Substitutions in a minibinder directed at a DUF3303 domain-containing protein

A tryptophan near the start of the target chain marked the site, a surface formed by a helix and neighbouring strands. The target was a DUF3303 domain-containing protein from the Terrabacteria group, and the binder was an 86-residue miniprotein. All structures and binding effects described here were computed rather than measured.

Target sequence: MLWYCRFRWHENTRAEDVRRRVLEQHEAGTNKPDKIRGWYNLAGGGSGFLLVDTDDPHELTDLLQPYMDLVSWDVHAIYELRYQQMIDEFRQQLQATA

Starting binder sequence: SSDYEIVIKVSKDLLRDREFMDRLFSILRKFVKENLGNDDLEYFYVSFVSESNGDDPDYYLIFYISTSSEELVERLEEALNALVSS

Co-folded model of the target and the binder:
């Protein structure tokens, strides 16, 4: 199952605090880098997201919980849309309503 | 469809409690799996937010749900009430 996990820094969160926490979790083994399909920041800063591929709730806890004093999270289950498959499906749906 | 918010105030200690967080994400995963392809459900997600009013922020879980099924909301509320009561 694929998860879109958006983070937003709290107003009092500093970059040094985030860097220190990420390294602490790396050393603890809780960052689960093999489950992270993408890690992106907004170019303007203060926010970003993880794409997490897991079926195990414990792995979501490991990835997200250690940062909850520094960031807010929005956690969505998502699924991939394939361009050509969606074009084909949309064509069939419109033909069915004709 | 109607939009619902289930707001749960949580302590910093609960957010640090690994067992609490595991159970929370288990509820989230279960709700998603049970409602795959359910046309009555438009969206569902959870936010972990902090409200800063000085030195001691309040923390909240907010479940956002848009659905035509009051039963889905009631079942989610029951699961979440059981979680926070334990």

Initially, the binder's second helix lay against the target's helix and W3, while its second strand paired with the backbone of target W73 and V75. Each round modified the current lead, the best design up to that point.

1. Once R16K+S47V+Y59Q was introduced, predicted binding became far weaker. On the binder's second strand, V47 exchanged serine's hydrogen bond to target D74 for nonpolar contact, plausibly a poor match for a carboxylate. Binder K16 gained a backbone hydrogen bond to target Q65, Q59 lost the tyrosine's marginal contacts, and packing against target V75 diminished. The individual effects could not be separated.

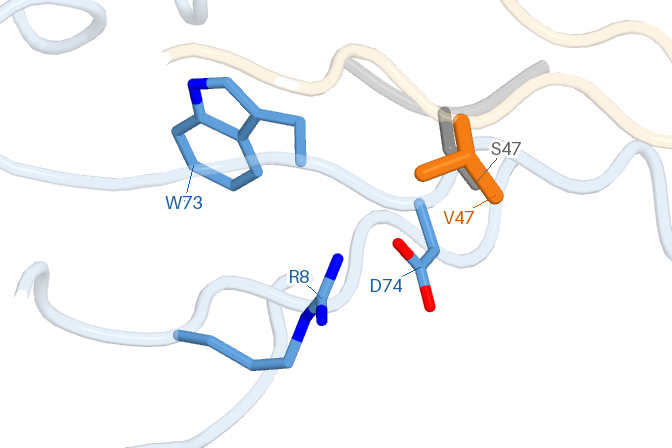
S47V beside target R8, W73 and D74, with the old side chain gray, the new one orange and target residues blue. Dashes in these pictures mark polar contacts in a single prediction; a bond that most other predictions lack is treated as absent in the text.

2. The computed affinity of K12N+L28D+F48Q came out far behind the current lead, and the complex could not be reliably modelled. Binder L28 had rested on target W3 and V75, and binder F48 on target M68, W73 and V75, whereas position 12 had no stable contact. Placing polar groups against this hydrophobic surface was the likely cause.

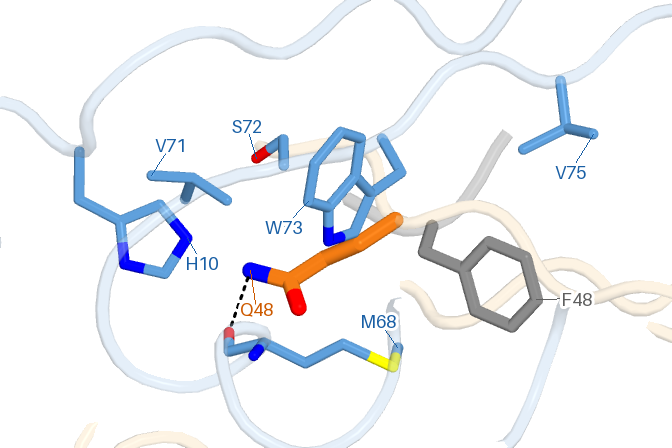
F48Q with target M68, W73 and V75.

3. Swapping in R18K left predicted binding essentially unchanged. This second-helix lysine preserved the salt bridge to target D62, as its positive charge allowed, and added contact with target T61. It was not retained.

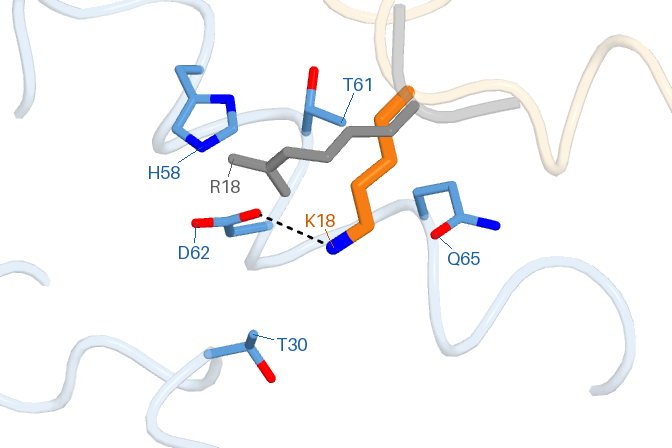
R18K near target T61 and D62.

4. The L28I variant seemed, by prediction, to bind more strongly than the current lead. Leucine in the second helix had touched target W3 and V75, while isoleucine kept only W3. Binder S50 gained a hydrogen bond to target H10, and binder V46 lost its packing on target V75. The differently branched side chain may have seated the helix better, although the contacts gave no clear explanation. L28I was carried forward.

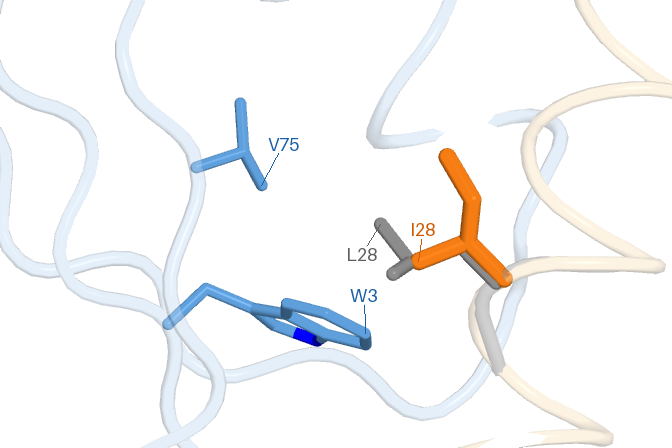
L28I beside target W3 and V75.

5. With L15M introduced, the modelled binder became neither tighter nor weaker. Methionine in the first helix kept the backbone hydrogen bond to target Q65 and reached target M68, an addition that apparently mattered little. Leucine stayed.

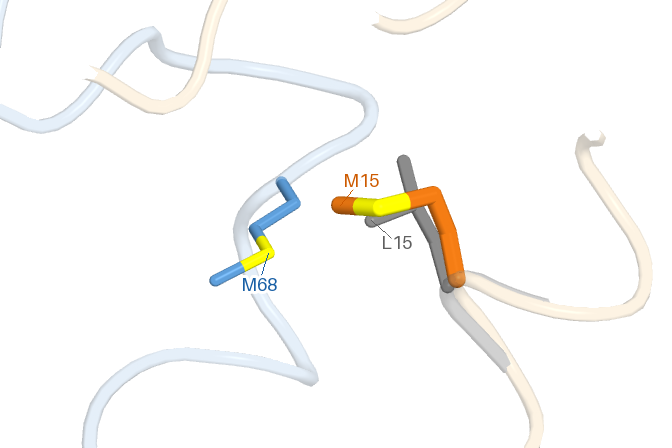
L15M and target M68.

6. The predicted affinity of V46F+F48L+S50K fell behind the current lead. Along the binder's pairing strand, F46 gained packing on target V75 as L48 lost it, and K50 traded the hydrogen bond to target H10 for backbone-mediated bonds to target D69 and S72. These gains may not have compensated for removing the ring at 48 or crowding position 46.

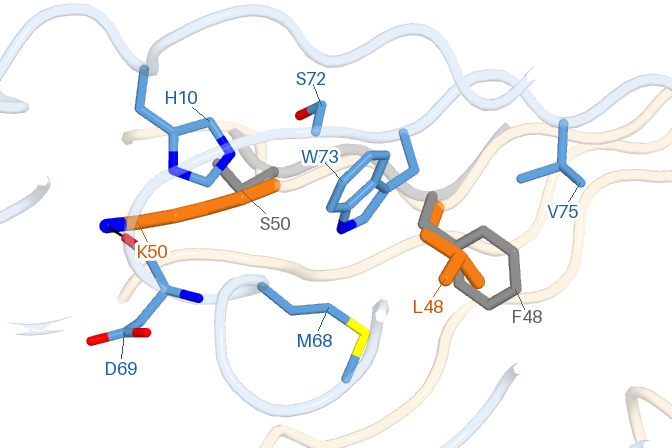
F48L and S50K among target H10, M68, D69, S72, W73 and V75.

7. Swapping in R18Q gave an equally good binder in the prediction, and the current lead stood. Neutral glutamine surrendered the salt bridge to target D62 and leaned on target T61, suggesting that the charge pair was dispensable.

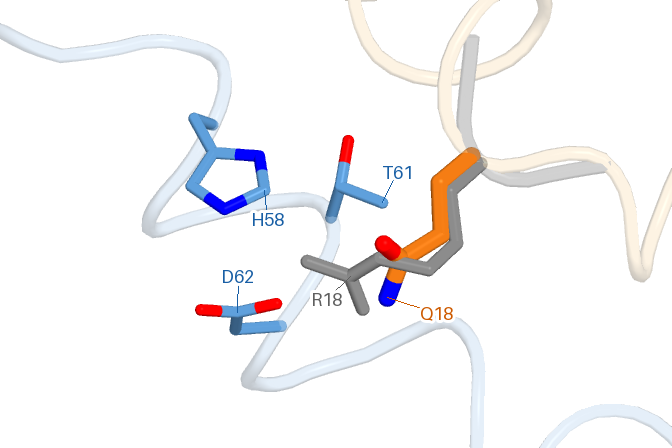
R18Q with target H58, T61 and D62.

8. The K33H+V49Q+S50H variant was predicted to bind about as strongly as the current lead and was set aside. Binder H33 only grazed target M1, where lysine had packed, and position 49 remained peripheral. Binder H50 still touched target H10, without the hydrogen bond. These margins of the interface appeared tolerant.

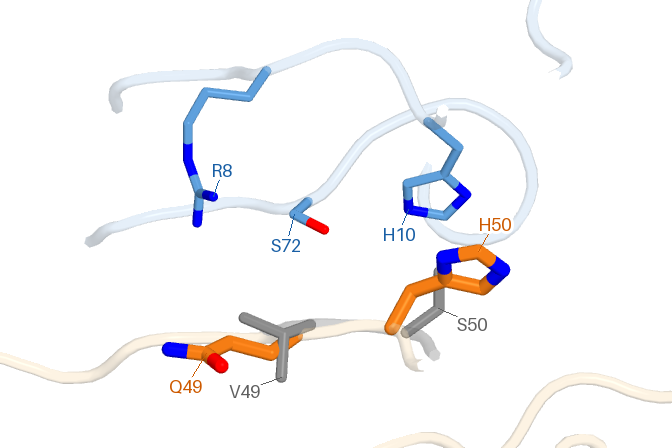
S50H and V49Q near target R8, H10 and S72.

9. Once F25V was introduced, computed binding became far weaker, with no dependable bound arrangement. From the binder's second helix, F25 had nestled among target P57, L60, T61 and L64. Valine is hydrophobic too, but was presumably too short to fill that space.

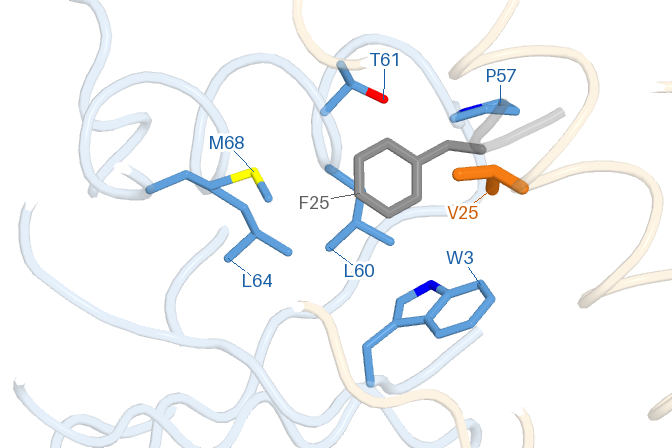
F25V among target P57, L60, T61 and L64.

10. For L15F+M21I+S50Y, expected affinity came out far behind the current lead. Binder I21 left target M68 for P57 and H58 while keeping T61. Binder F15 and Y50 both met target M68, and the hydrogen bonds from those positions to target Q65 and H10 disappeared. Together, the substitutions may have displaced the binder.

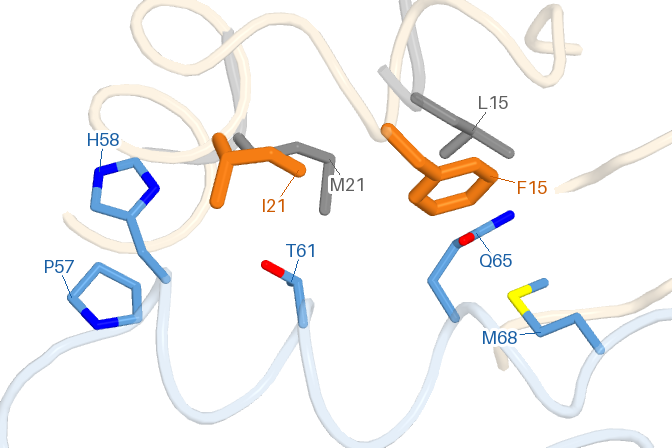
M21I and L15F near target P57, H58, T61, Q65 and M68, with the old binder superimposed on the new pose.

11. Swapping in L15F+F25Y+S47Y left a far weaker predicted binder whose placement was uncertain. Tyrosine at 25 would bring a hydroxyl toward target L60 and L64, where burial could be costly. However, the serine bonded to target D74 was also replaced and position 15 enlarged, so the cause remained unresolved.

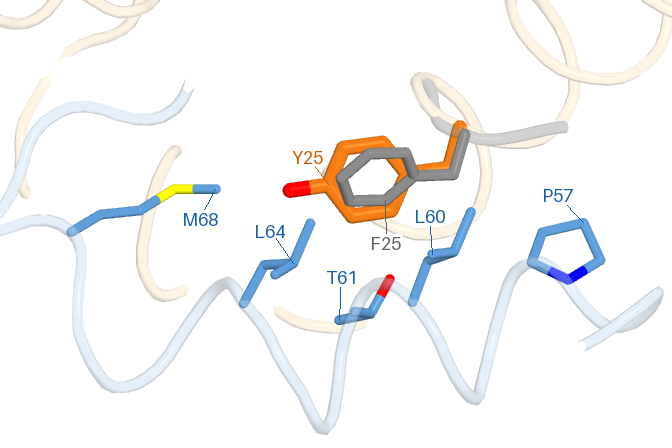
F25Y superimposed on the earlier pose, with target P57, L60, T61, L64 and M68.

12. The R16E+R29Y+Y45W variant appeared in the model to bind more strongly than the current lead. On the second helix, Y29 lost arginine's hydrogen bond to the target D55 backbone, but kept packing on target W3, D55 and P57 and added M1. On the pairing strand, W45 covered target D74 as well as H76, while binder E16 remained peripheral. Broader aromatic coverage was a plausible explanation, though no substitution was tested alone. All three were carried forward.

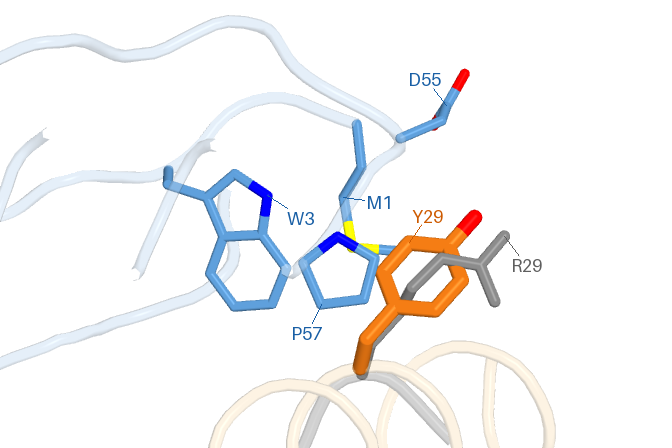
R29Y beside target M1, W3, D55 and P57.

13. Once E42K+V46M+S52V was introduced, modelled binding became far weaker. Binder M46 kept the backbone pairing with target V75 and added side-chain contact there, while binder V32 lost touch with target W3. Positions 42 and 52 had no lasting target contact before or after, so the contacts did not explain so large a decline.

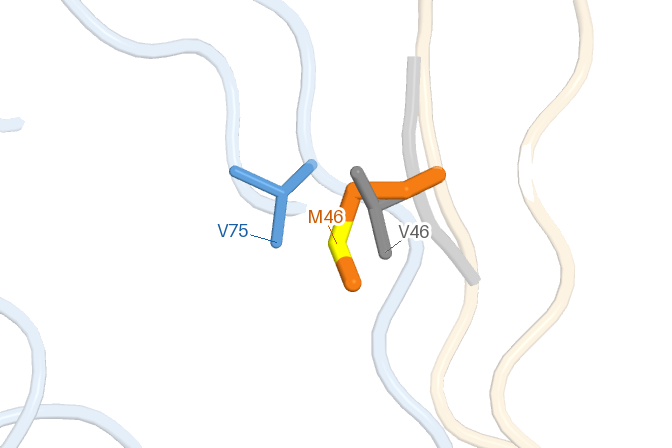
V46M and target V75.

14. The computed affinity of L15M+V46M+S52V came out behind the current lead. The new methionines kept their backbone hydrogen bonds and added packing on target M68 and V75, respectively. Since L15M had earlier been neutral, the cost more probably lay at position 46 or 52.

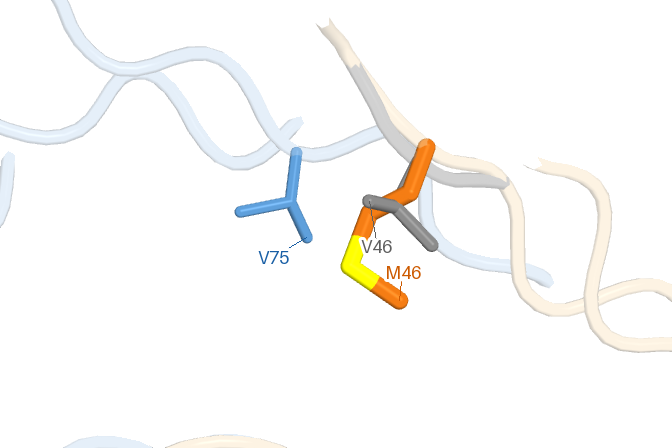
V46M beside target V75.

15. Swapping in V46M alone left a weaker predicted binder. Backbone pairing with target V75 survived, and binder S26 gained contact with target P57, but binder V32 parted from target W3. Every larger residue tried at 46 had accompanied a decline, suggesting that compact, strand-favouring valine suited the position better.

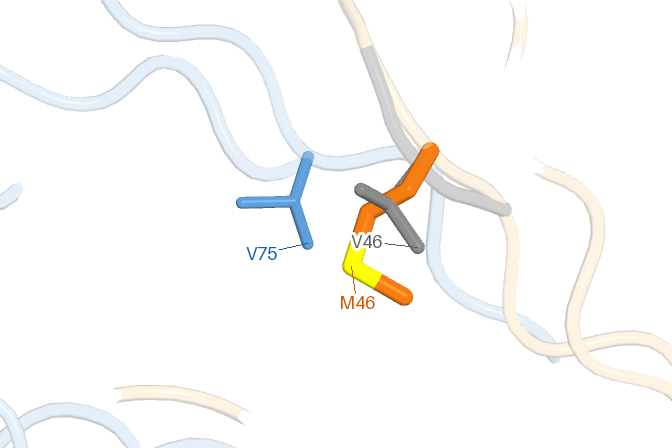
V46M shown with target V75.

16. The L15K+R18A+F25D variant was computed to bind far less strongly than the current lead, and no credible complex emerged. Aspartate put a charge where the ring had met the largely nonpolar face of the target helix. This probably outweighed losing the salt bridge to target D62, a loss tolerated in round 7.

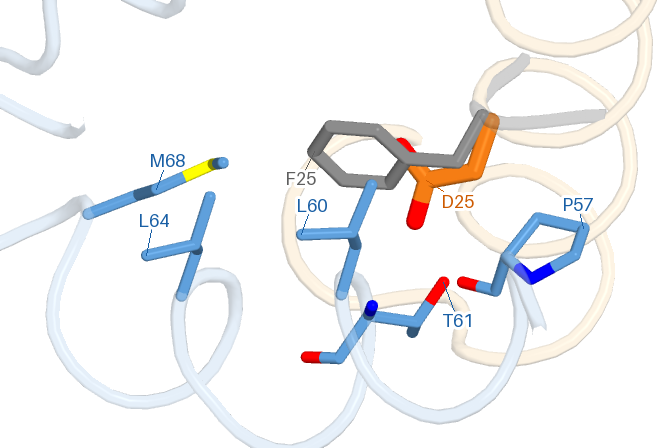
F25D overlaid on the earlier pose, with target P57, L60, T61, L64 and M68.

17. With M21Y+F25K+V49Y introduced, predicted binding became far weaker and the binder's position indeterminate. Binder M21 had lain against target Q65 and M68, whereas position 49 was marginal. A positive charge at 25 seemed no more suitable than a negative one, although the added tyrosines may have contributed.

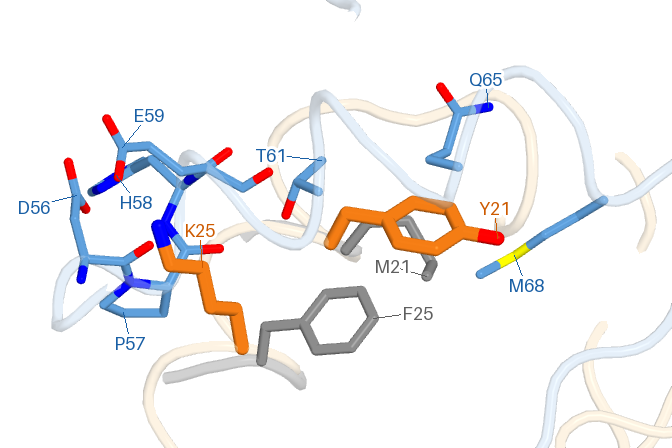
F25K and M21Y overlaid on the earlier pose, near target P57, T61, Q65 and M68.

18. The predicted affinity of L15R+R18W+F25Y fell far behind the current lead, again without a trustworthy complex. Binder positions 15 and 18, which had bonded to target Q65 and D62, had tolerated milder changes. Suspicion therefore returned to the hydroxyl at 25, though F25Y was never tested alone.

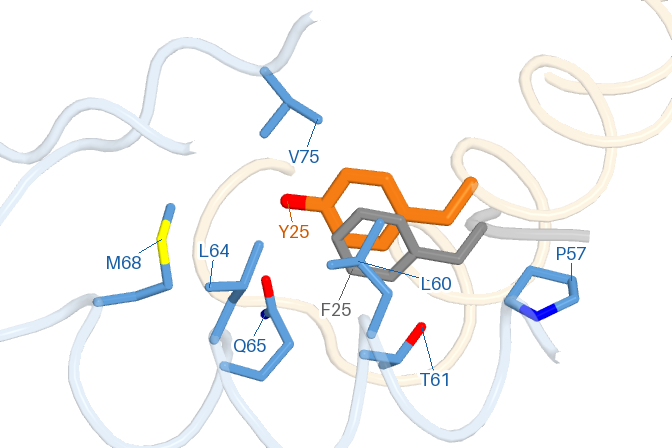
F25Y among target P57, L60, T61, L64 and M68.

The best design overall was that of round 12, which carried R16E+L28I+R29Y+Y45W. Its interface was modelled with confidence, and it was predicted to bind better than the starting design.

Final binder sequence: SSDYEIVIKVSKDLLEDREFMDRLFSIIYKFVKENLGNDDLEYFWVSFVSESNGDDPDYYLIFYISTSSEELVERLEEALNALVSS

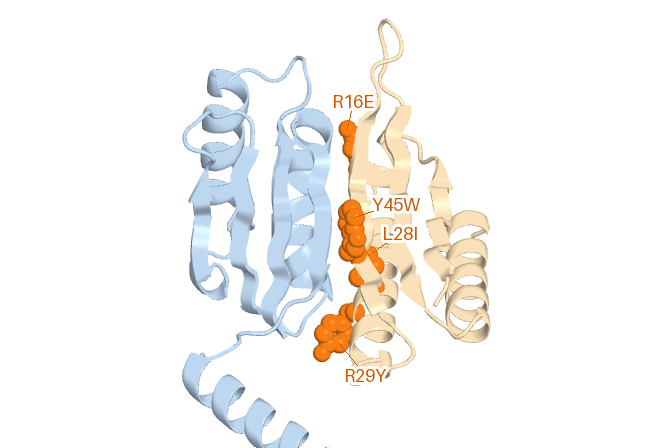
The final complex, with the target pale blue, the binder pale orange and side chains that differ from the start as orange spheres.

The predictions favoured a binder that combined hydrophobic packing with strand pairing. The clearest requirement was phenylalanine at binder position 25, against target P57, L60, T61, L64 and M68. Near target W3, isoleucine was preferred to leucine at 28, and the aromatic residues Y29 and W45 were favoured as part of a group. On the binder strand paired with target W73 and V75, the best design kept compact V46, hydrogen-bonding S47 and aromatic F48, though only position 46 was examined alone. Positions 15, 18, 33, 49 and 50 accepted some changes without benefit. The predictions argued against shrinking F25 or enlarging V46 and, less directly, against a charge or hydroxyl at 25 and polar residues at 28 and 48.